# A nanobody against a Pseudomonas KTSC domain protein

The target is a KTSC domain-containing protein from an unclassified Pseudomonas: MQRYKNLSGESGVIAFEIREGAILIEFHDQSLYLYNTEKPGTAALAQLQKLANAGQGLNSYITRHIGKNYFDKIR

The starting binder is a 125-residue nanobody: QVQLVESGGGVVQPGRSLRLSCAASGSISSIYTMGWYRQAPGKQRELVASISIGSGSTNYADSVKGRFTISRDNSKNTMYLQMNSLKPEDTAVYYCYAGSITFKSAYSVTIEYYWGQGTQVTVSS

The two are predicted to dock like this:
Amino acid sequence: MQRYKNLSGESGVIAFEIREGAILIEFHDQSLYLYNTEKPGTAALAQLQKLANAGQGLNSYITRHIGKNYFDKIR
Amino acid sequence: QVQLVESGGGVVQPGRSLRLSCAASGSISSIYTMGWYRQAPGKQRELVASISIGSGSTNYADSVKGRFTISRDNSKNTMYLQMNSLKPEDTAVYYCYAGSITFKSAYSVTIEYYWGQGTQVTVSS
Repeated sequence: MQRYKNLSGESGVIAFEIREGAILIEFHDQSLYLYNTEKPGTAALAQLQKLANAGQGLNSYITRHIGKNYFDKIR
Repeated sequence: QVQLVESGGGVVQPGRSLRLSCAASGSISSIYTMGWYRQAPGKQRELVASISIGSGSTNYADSVKGRFTISRDNSKNTMYLQMNSLKPEDTAVYYCYAGSITFKSAYSVTIEYYWGQGTQVTVSS
């Protein structure tokens, strides 16, 4: 898991792991969510991976555009 | 496979300090979280502290905030719990744990949890 830069200082995202066709996101409450090309889909996944690497806007994007459309809640 | 070995427990007077260690060995590269639970006689096992391996973010039970500190060394194979200002209520068996991620595919991710055998901490006059 790679540290999320959290450039705003206010994000609930703390870490992520990018793989081909997927991203795993760790939140401050210790929850762990899997996103892939099935859910939320290829376009949204690409945006998640971009924002994760940028360190800003990831949690806001999830809240506004993804909601509960994750593939699996791992924890 | 991951093996966890706790050490540093003992008997101390109230107000004193102890430092617990948890040494991890085996397939440690996929560990994403480590931490401490404790279990007092007649009580349920409770989370004491945890640390995210990737971010270094820590979490504490309200009962230990400001007194206990979780940390890792630079080798990233040993975790510590510094326990200051110990109270009789801290008497318990302390267990270290680790959560390991297996990324099987873009469609399958699992977590396996590993536990140590426990170390006794007794705080008494």

The site is a face of the target's strands and their adjoining loops. The binder's CDR3 covers a hydrophobic patch formed by the target's Leu24, Leu32, Leu34 and Ile74, while CDR1 and CDR2 meet its Ile14, Glu26 and Gln30. Numbering is sequential along each chain and follows no antibody scheme.

All structures and effects here are computed predictions, and no binding was measured. Each mutant is built on and compared with the reference, the best design so far, which begins as the starting binder.

## Tyr107 and the CDR2 loop

The first mutant pairs G54V with Y107L. The binder's Gly54 only grazes the target's Met1 and Arg3, while Tyr107 lies against Asn36 and Phe71 and hydrogen-bonds to Thr37. Swapping in both is predicted to leave a weaker binder. Val54 reaches the target's Met1, and the binder's Thr33 gains a hydrogen bond to Gln30. Leu107 touches the target's Glu38 and Phe71 but gives up Asn36 and Thr37, a plausible cost, though the changes are not separated.

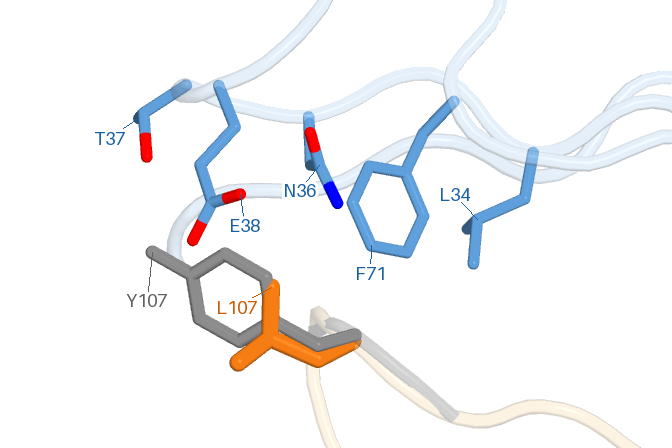
Y107L near the target's Asn36, Thr37, Glu38 and Phe71, with the old side chain gray, the new one orange and target residues blue. The close-ups each come from a single predicted structure, whose polar contacts are dashed; the text counts only contacts that most of the models share.

S52K replaces a binder serine that hydrogen-bonds to the target's Glu26. Its predicted effect is to weaken binding greatly, and the model cannot place the mutant reliably. Lysine might seem a natural partner for glutamate, but it is probably too long for a space that serine already bridges.

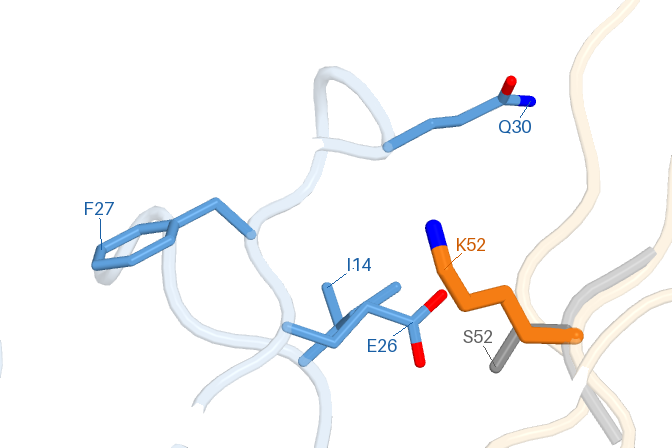
S52K overlaid on the reference pose, with the target's Ile14, Glu26 and Gln30.

Y107R changes only the tyrosine that meets the target's Asn36, Thr37 and Phe71. Predicted affinity goes down. Arg107 stays against Phe71 and forms a salt bridge with the target's Glu38, but this apparently does not repay the loss of the ring's packing on Asn36 and the hydrogen bond to Thr37.

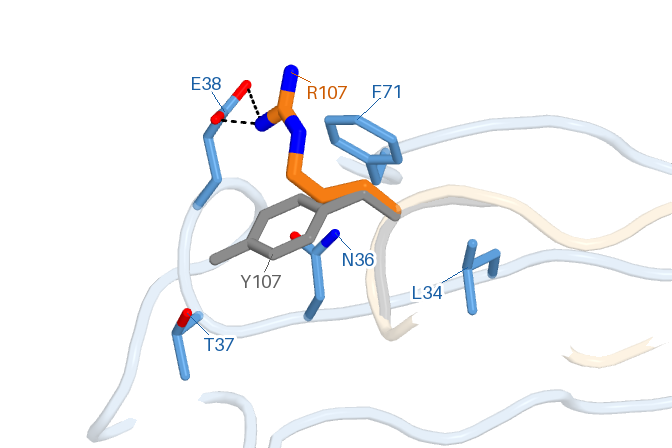
Y107R beside the target's Asn36, Thr37, Glu38 and Phe71.

## CDR3 on the target's strands

T33V comes with F103R. The binder's Thr33 brushes the target's Arg75, and Phe103 rests on Arg19, Ala22, Leu24 and Leu34. If both are introduced, binding is expected to weaken sharply. No dependable pose emerges. A positive charge among the target's leucines and beside its Arg19 is the likelier problem, but Val33 may contribute.

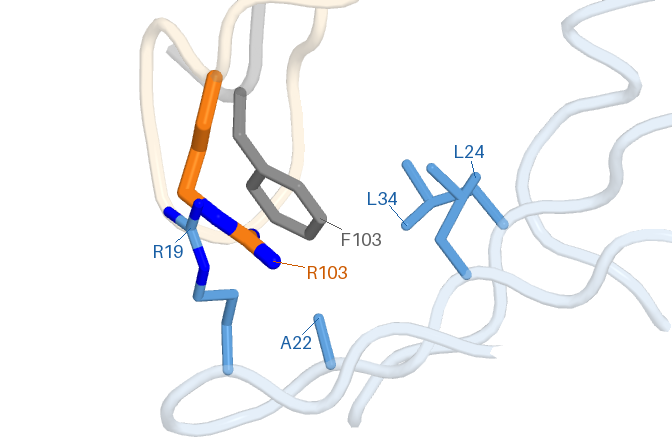
F103R overlaid on the reference pose, with the target's Arg19, Ala22, Leu24 and Leu34.

The next mutant combines G54T, Y107K and I111T. Gly54 sits loosely by the target's Met1 and Arg3, Tyr107 meets Asn36, Thr37 and Phe71, and Ile111 lies on Leu32, Ile74 and Arg75. In predicted binding, the advantage goes to the reference by a wide margin. Lys107 makes the same trade as arginine, and Thr111 hardly reaches the hydrophobic patch. Thr54 presses on the target's Met1, Gln2, Arg3 and Ala15, the binder's Ser55 meets Arg3, and Ser52 loses its bond to Glu26. The new CDR2 contacts may therefore reflect a displaced loop.

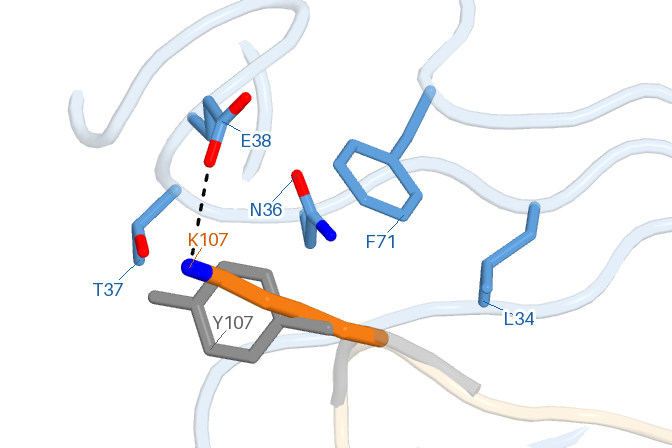
Y107K with the target's Asn36, Thr37, Glu38 and Phe71.

Y32W, S52R and F103L alter all three binder loops. Tyr32 lies on the target's Glu26 and Leu32 and hydrogen-bonds to Arg75, Ser52 bonds to Glu26, and Phe103 covers the patch around Leu24. Swapping these in is predicted to leave a much weaker binder, with no trustworthy pose. Arg52 may crowd its site as lysine seems to, so little can be concluded about the other two changes.

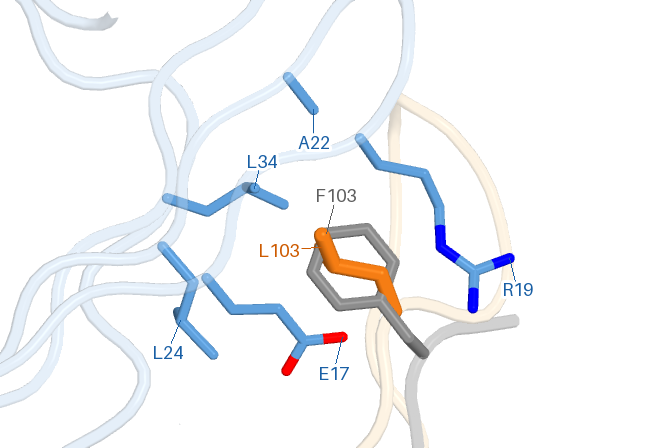
F103L with the target's Arg19, Ala22, Leu24 and Leu34.

F103W changes the binder's ring over the target's Arg19, Ala22, Leu24 and Leu34. Its modelled effect is to strengthen binding, and this mutant becomes the reference. Trp103 keeps those contacts, extends onto the target's Glu17 and hydrogen-bonds to it. The indole likely suits a hydrophobic patch with an acidic edge because it offers both a broad face and an NH donor.

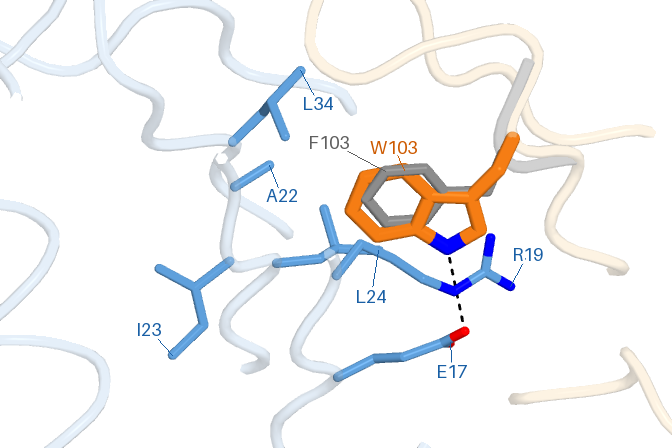
F103W with the target's Glu17, Arg19, Ala22, Leu24 and Leu34.

A106G is paired with S108N. The binder's Ala106 makes a backbone hydrogen bond to the target's Asn36, and Ser108 skims Leu34. Predicted affinity falls steeply, and the binder's position becomes uncertain. Glycine could loosen the loop or asparagine could crowd it, but the contacts do not settle the cause.

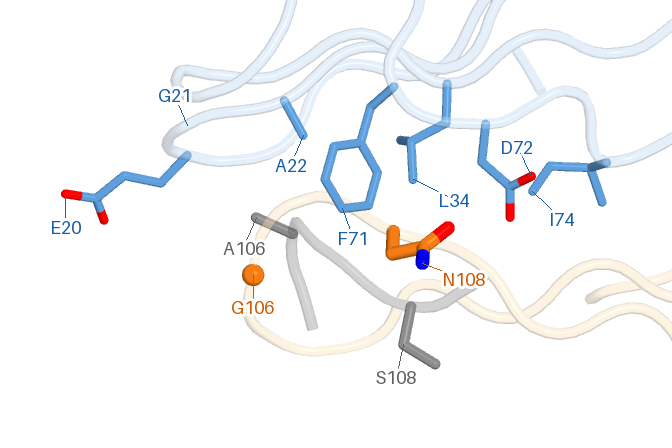
A106G and S108N overlaid on the reference pose, with the target's Gly21, Ala22, Leu34 and Phe71.

I101G removes a binder side chain that nestles against the target's Met1, Leu24 and Leu32. If it is introduced, binding is expected to weaken. Gly101 holds no lasting contact. The binder's Tyr32 shifts from Glu26 and Arg75 toward Met1 and Glu17, and Ile111 comes off Leu32. Isoleucine thus seems both to cover the patch and to keep its neighbors in place.

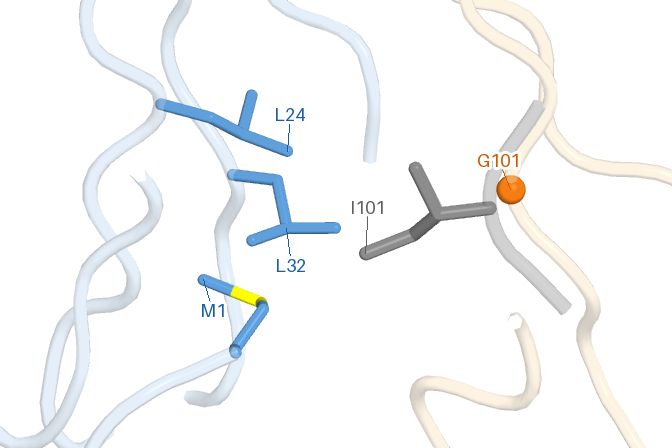
I101G with the target's Met1, Leu24 and Leu32.

## CDR2 and the rim of the patch

S55V changes a binder serine that rests on the target's Ile14. In predicted binding, the reference has the advantage. Val55 keeps Ile14 and also touches the target's Arg3, so added contact does not help here. A branched side chain may be too bulky for this turn.

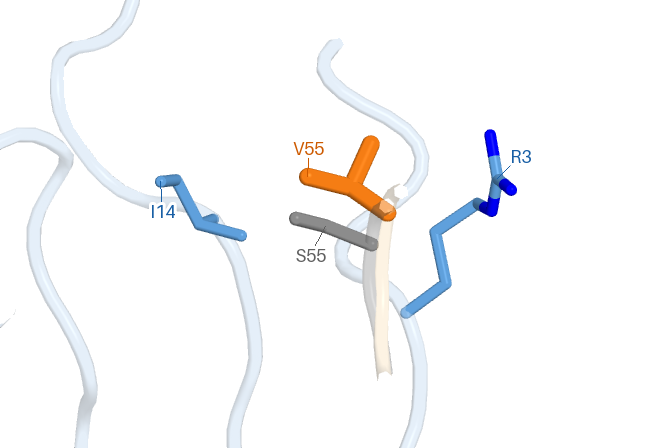
S55V with the target's Arg3 and Ile14.

Y32K comes with S52N. The binder's Tyr32 contacts the target's Glu26, Leu32 and Arg75, and Ser52 bonds to Glu26. Swapping in the pair is predicted to leave a far weaker binder. Asn52 preserves the hydrogen bond, whereas Lys32 makes only glancing contact with the target's Met1 and Glu17. Losing the aromatic ring is the more visible cost, although asparagine's extra size may also matter.

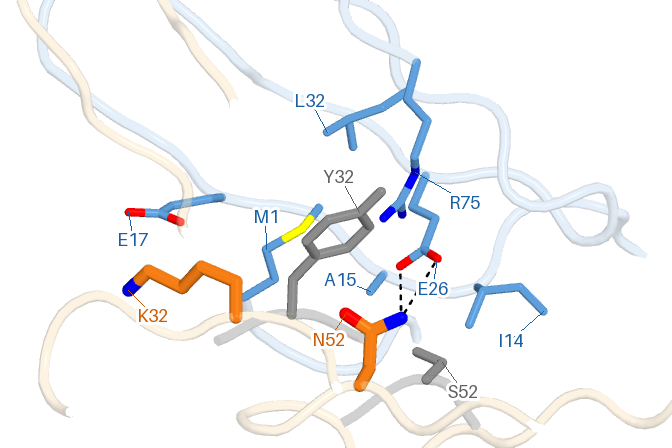
Y32K and S52N with the target's Met1, Glu17, Glu26, Leu32 and Arg75.

S50N and S52K replace the binder serines that hydrogen-bond to the target's Gln30 and Glu26, respectively. Their predicted effect is to weaken binding severely, with no reliable placement. S52K does this alone, so Asn50 cannot be judged.

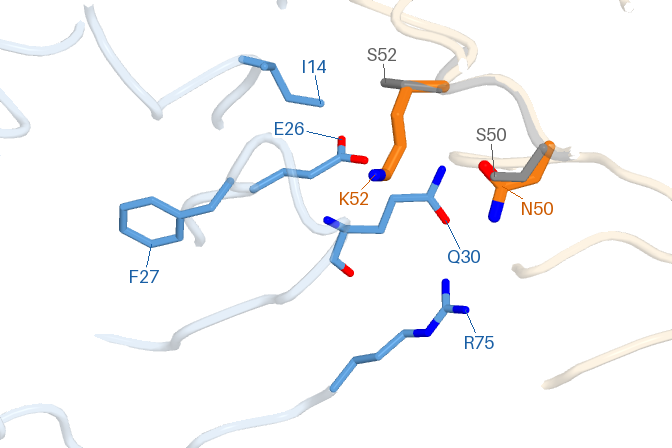
S52K and S50N overlaid on the reference pose, with the target's Ile14, Glu26 and Gln30.

S57T is combined with V109T. The binder's Ser57 lightly touches the target's Ile14, and Val109 sits on Leu34 and Ile74. Predicted affinity drops sharply, and the model finds no convincing arrangement. Threonine has valine's shape but would put a hydroxyl against hydrophobic side chains, a plausible penalty that cannot be separated from S57T.

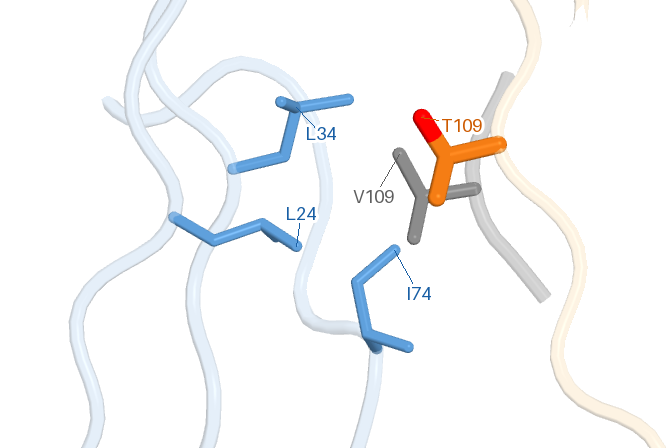
V109T with the target's Leu24, Leu34 and Ile74.

G54A and S55A change neighboring binder residues, the glycine near the target's Met1 and Arg3 and the serine on Ile14. If both are introduced, binding is expected to improve, and this mutant becomes the reference. Ala54 now leans on Met1, and Ala55 keeps Ile14. Methyl groups may supply nonpolar contact without the crowding of branched side chains, though neither change is tested alone.

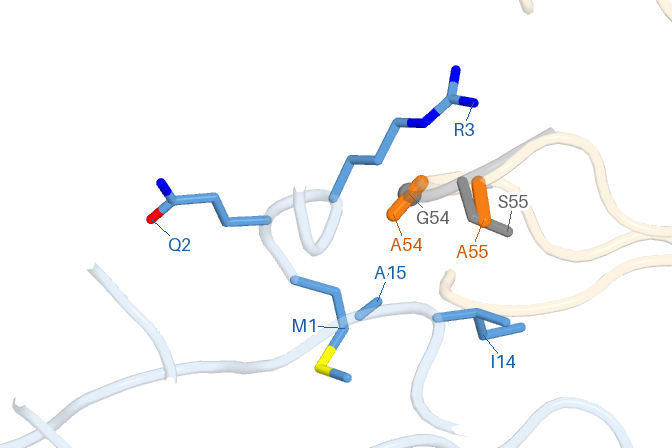
G54A and S55A with the target's Met1, Arg3 and Ile14.

## From the CDR3 tip to the target's Arg75

W103D replaces the binder's indole, which spans the target's Glu17, Arg19, Ala22, Leu24 and Leu34. In predicted binding, the reference is far ahead, and the mutant has no well-defined pose. Aspartate could in principle pair with Arg19, but it probably leaves the leucines uncovered and repels Glu17.

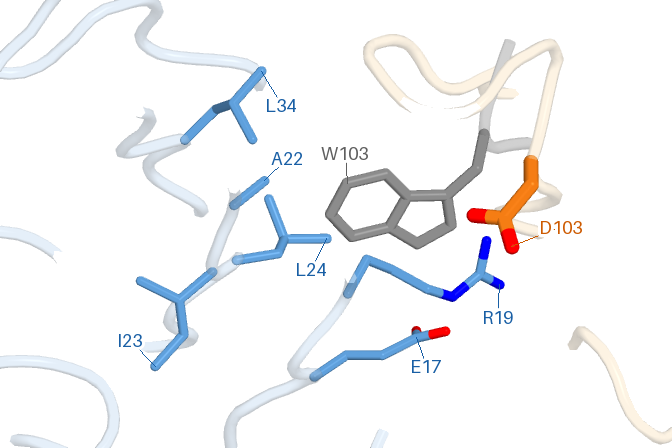
W103D overlaid on the reference pose, with the target's Glu17, Arg19, Leu24 and Leu34.

T33L, I111V and Y113D come together. In the current reference, Thr33 and Tyr113 only graze the target's Arg75, while Ile111 lies on Leu32, Ile74 and Arg75. Swapping in all three is predicted to leave a stronger binder, which becomes the reference. Leu33 settles against the target's Gln30. Val111 gives up Leu32 but keeps Ile74 and Arg75, adding a backbone hydrogen bond to the latter. Asp113 forms a salt bridge with Arg75, while the binder's Tyr32 loses its bond to it. Better pairing with this arginine is a reasonable explanation, but no single change can take the credit.

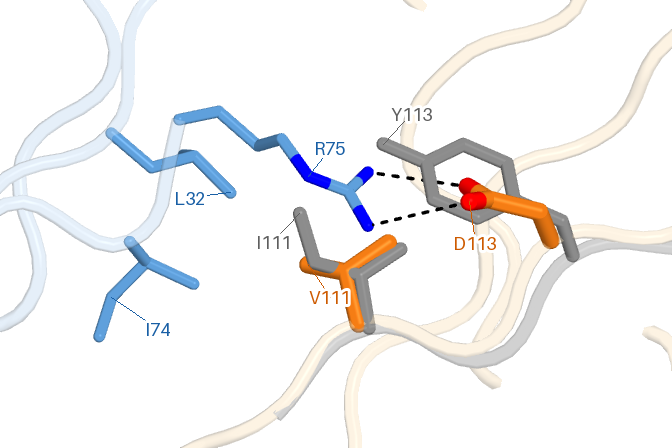
I111V and Y113D with the target's Leu32, Ile74 and Arg75.

Another mutant joins Y97L, I101V and V109I. The binder's Tyr97 hydrogen-bonds to the target's Arg75, Ile101 covers Met1, Leu24 and Leu32, and Val109 lies on Leu24, Leu34 and Ile74. Their modelled effect is to weaken binding. Leu97 has no stable contact, Val101 scarcely reaches Leu32, and Ile109 finds no new partners. The binder's Tyr32 regains its bond to Arg75 as Val111 loses its own. The losses at 97 and 101 probably outweigh that recovery.

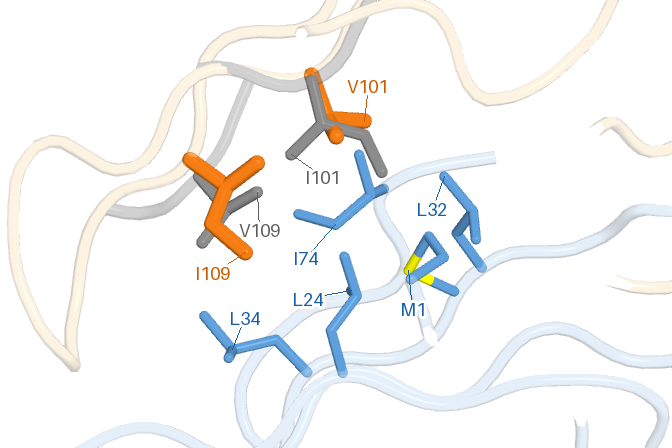
V109I and I101V with the target's Met1, Leu24, Leu32, Leu34 and Ile74.

A55T is paired with A106S. The binder's Ala55 rests on the target's Ile14, and the backbone of Ala106 bonds to Asn36. Predicted affinity goes down. Ser106 keeps that bond, and Thr55 touches both Ile14 and Arg3, as valine does. This again suggests crowding at 55, though serine may share the cost.

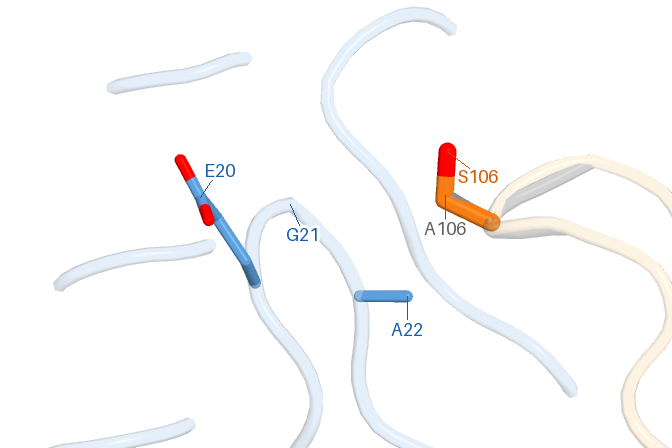
A106S with the target's Glu20, Gly21 and Ala22.

## What the target wants

The best design carries T33L, G54A, S55A, F103W, I111V and Y113D. It is predicted to bind far better than the starting binder, and its interface is modelled with confidence.

Its sequence is: QVQLVESGGGVVQPGRSLRLSCAASGSISSIYLMGWYRQAPGKQRELVASISIAAGSTNYADSVKGRFTISRDNSKNTMYLQMNSLKPEDTAVYYCYAGSITWKSAYSVTVEDYWGQGTQVTVSS

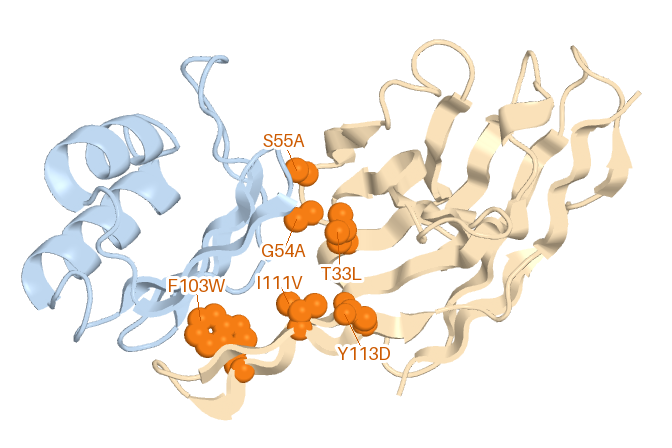
The final complex, with the target pale blue, the binder pale orange and side chains that differ from the start as orange spheres.

The predictions favor hydrophobic cover from CDR3 over the target's Leu24, Leu32, Leu34 and Ile74. The firmest evidence, from single changes, supports tryptophan at binder position 103, where it also reaches Glu17, isoleucine at 101, and tyrosine at 107 against Asn36, Thr37 and Phe71. Combined changes suggest keeping Val109, Ala106 and the ring of Tyr32.

Around that core, the predictions favor a compact CDR2, with Ser52 bonding to the target's Glu26 and alanines at 54 and 55. Ser50, Ser57 and Asn59 hydrogen-bond to the target's Gln30 in the best design, though their separate value is untested. Leu33 on Gln30 and Val111 and Asp113 on Arg75 are favored as a set, with Tyr97 also bonding to that arginine.

The predictions argue against charge at 103, long basic side chains at 52, branching at 55 and shrinking 101. They also argue against trading Tyr107 for a salt bridge to the target's Glu38, since an added contact can cost more than it brings when it replaces a residue that already fits.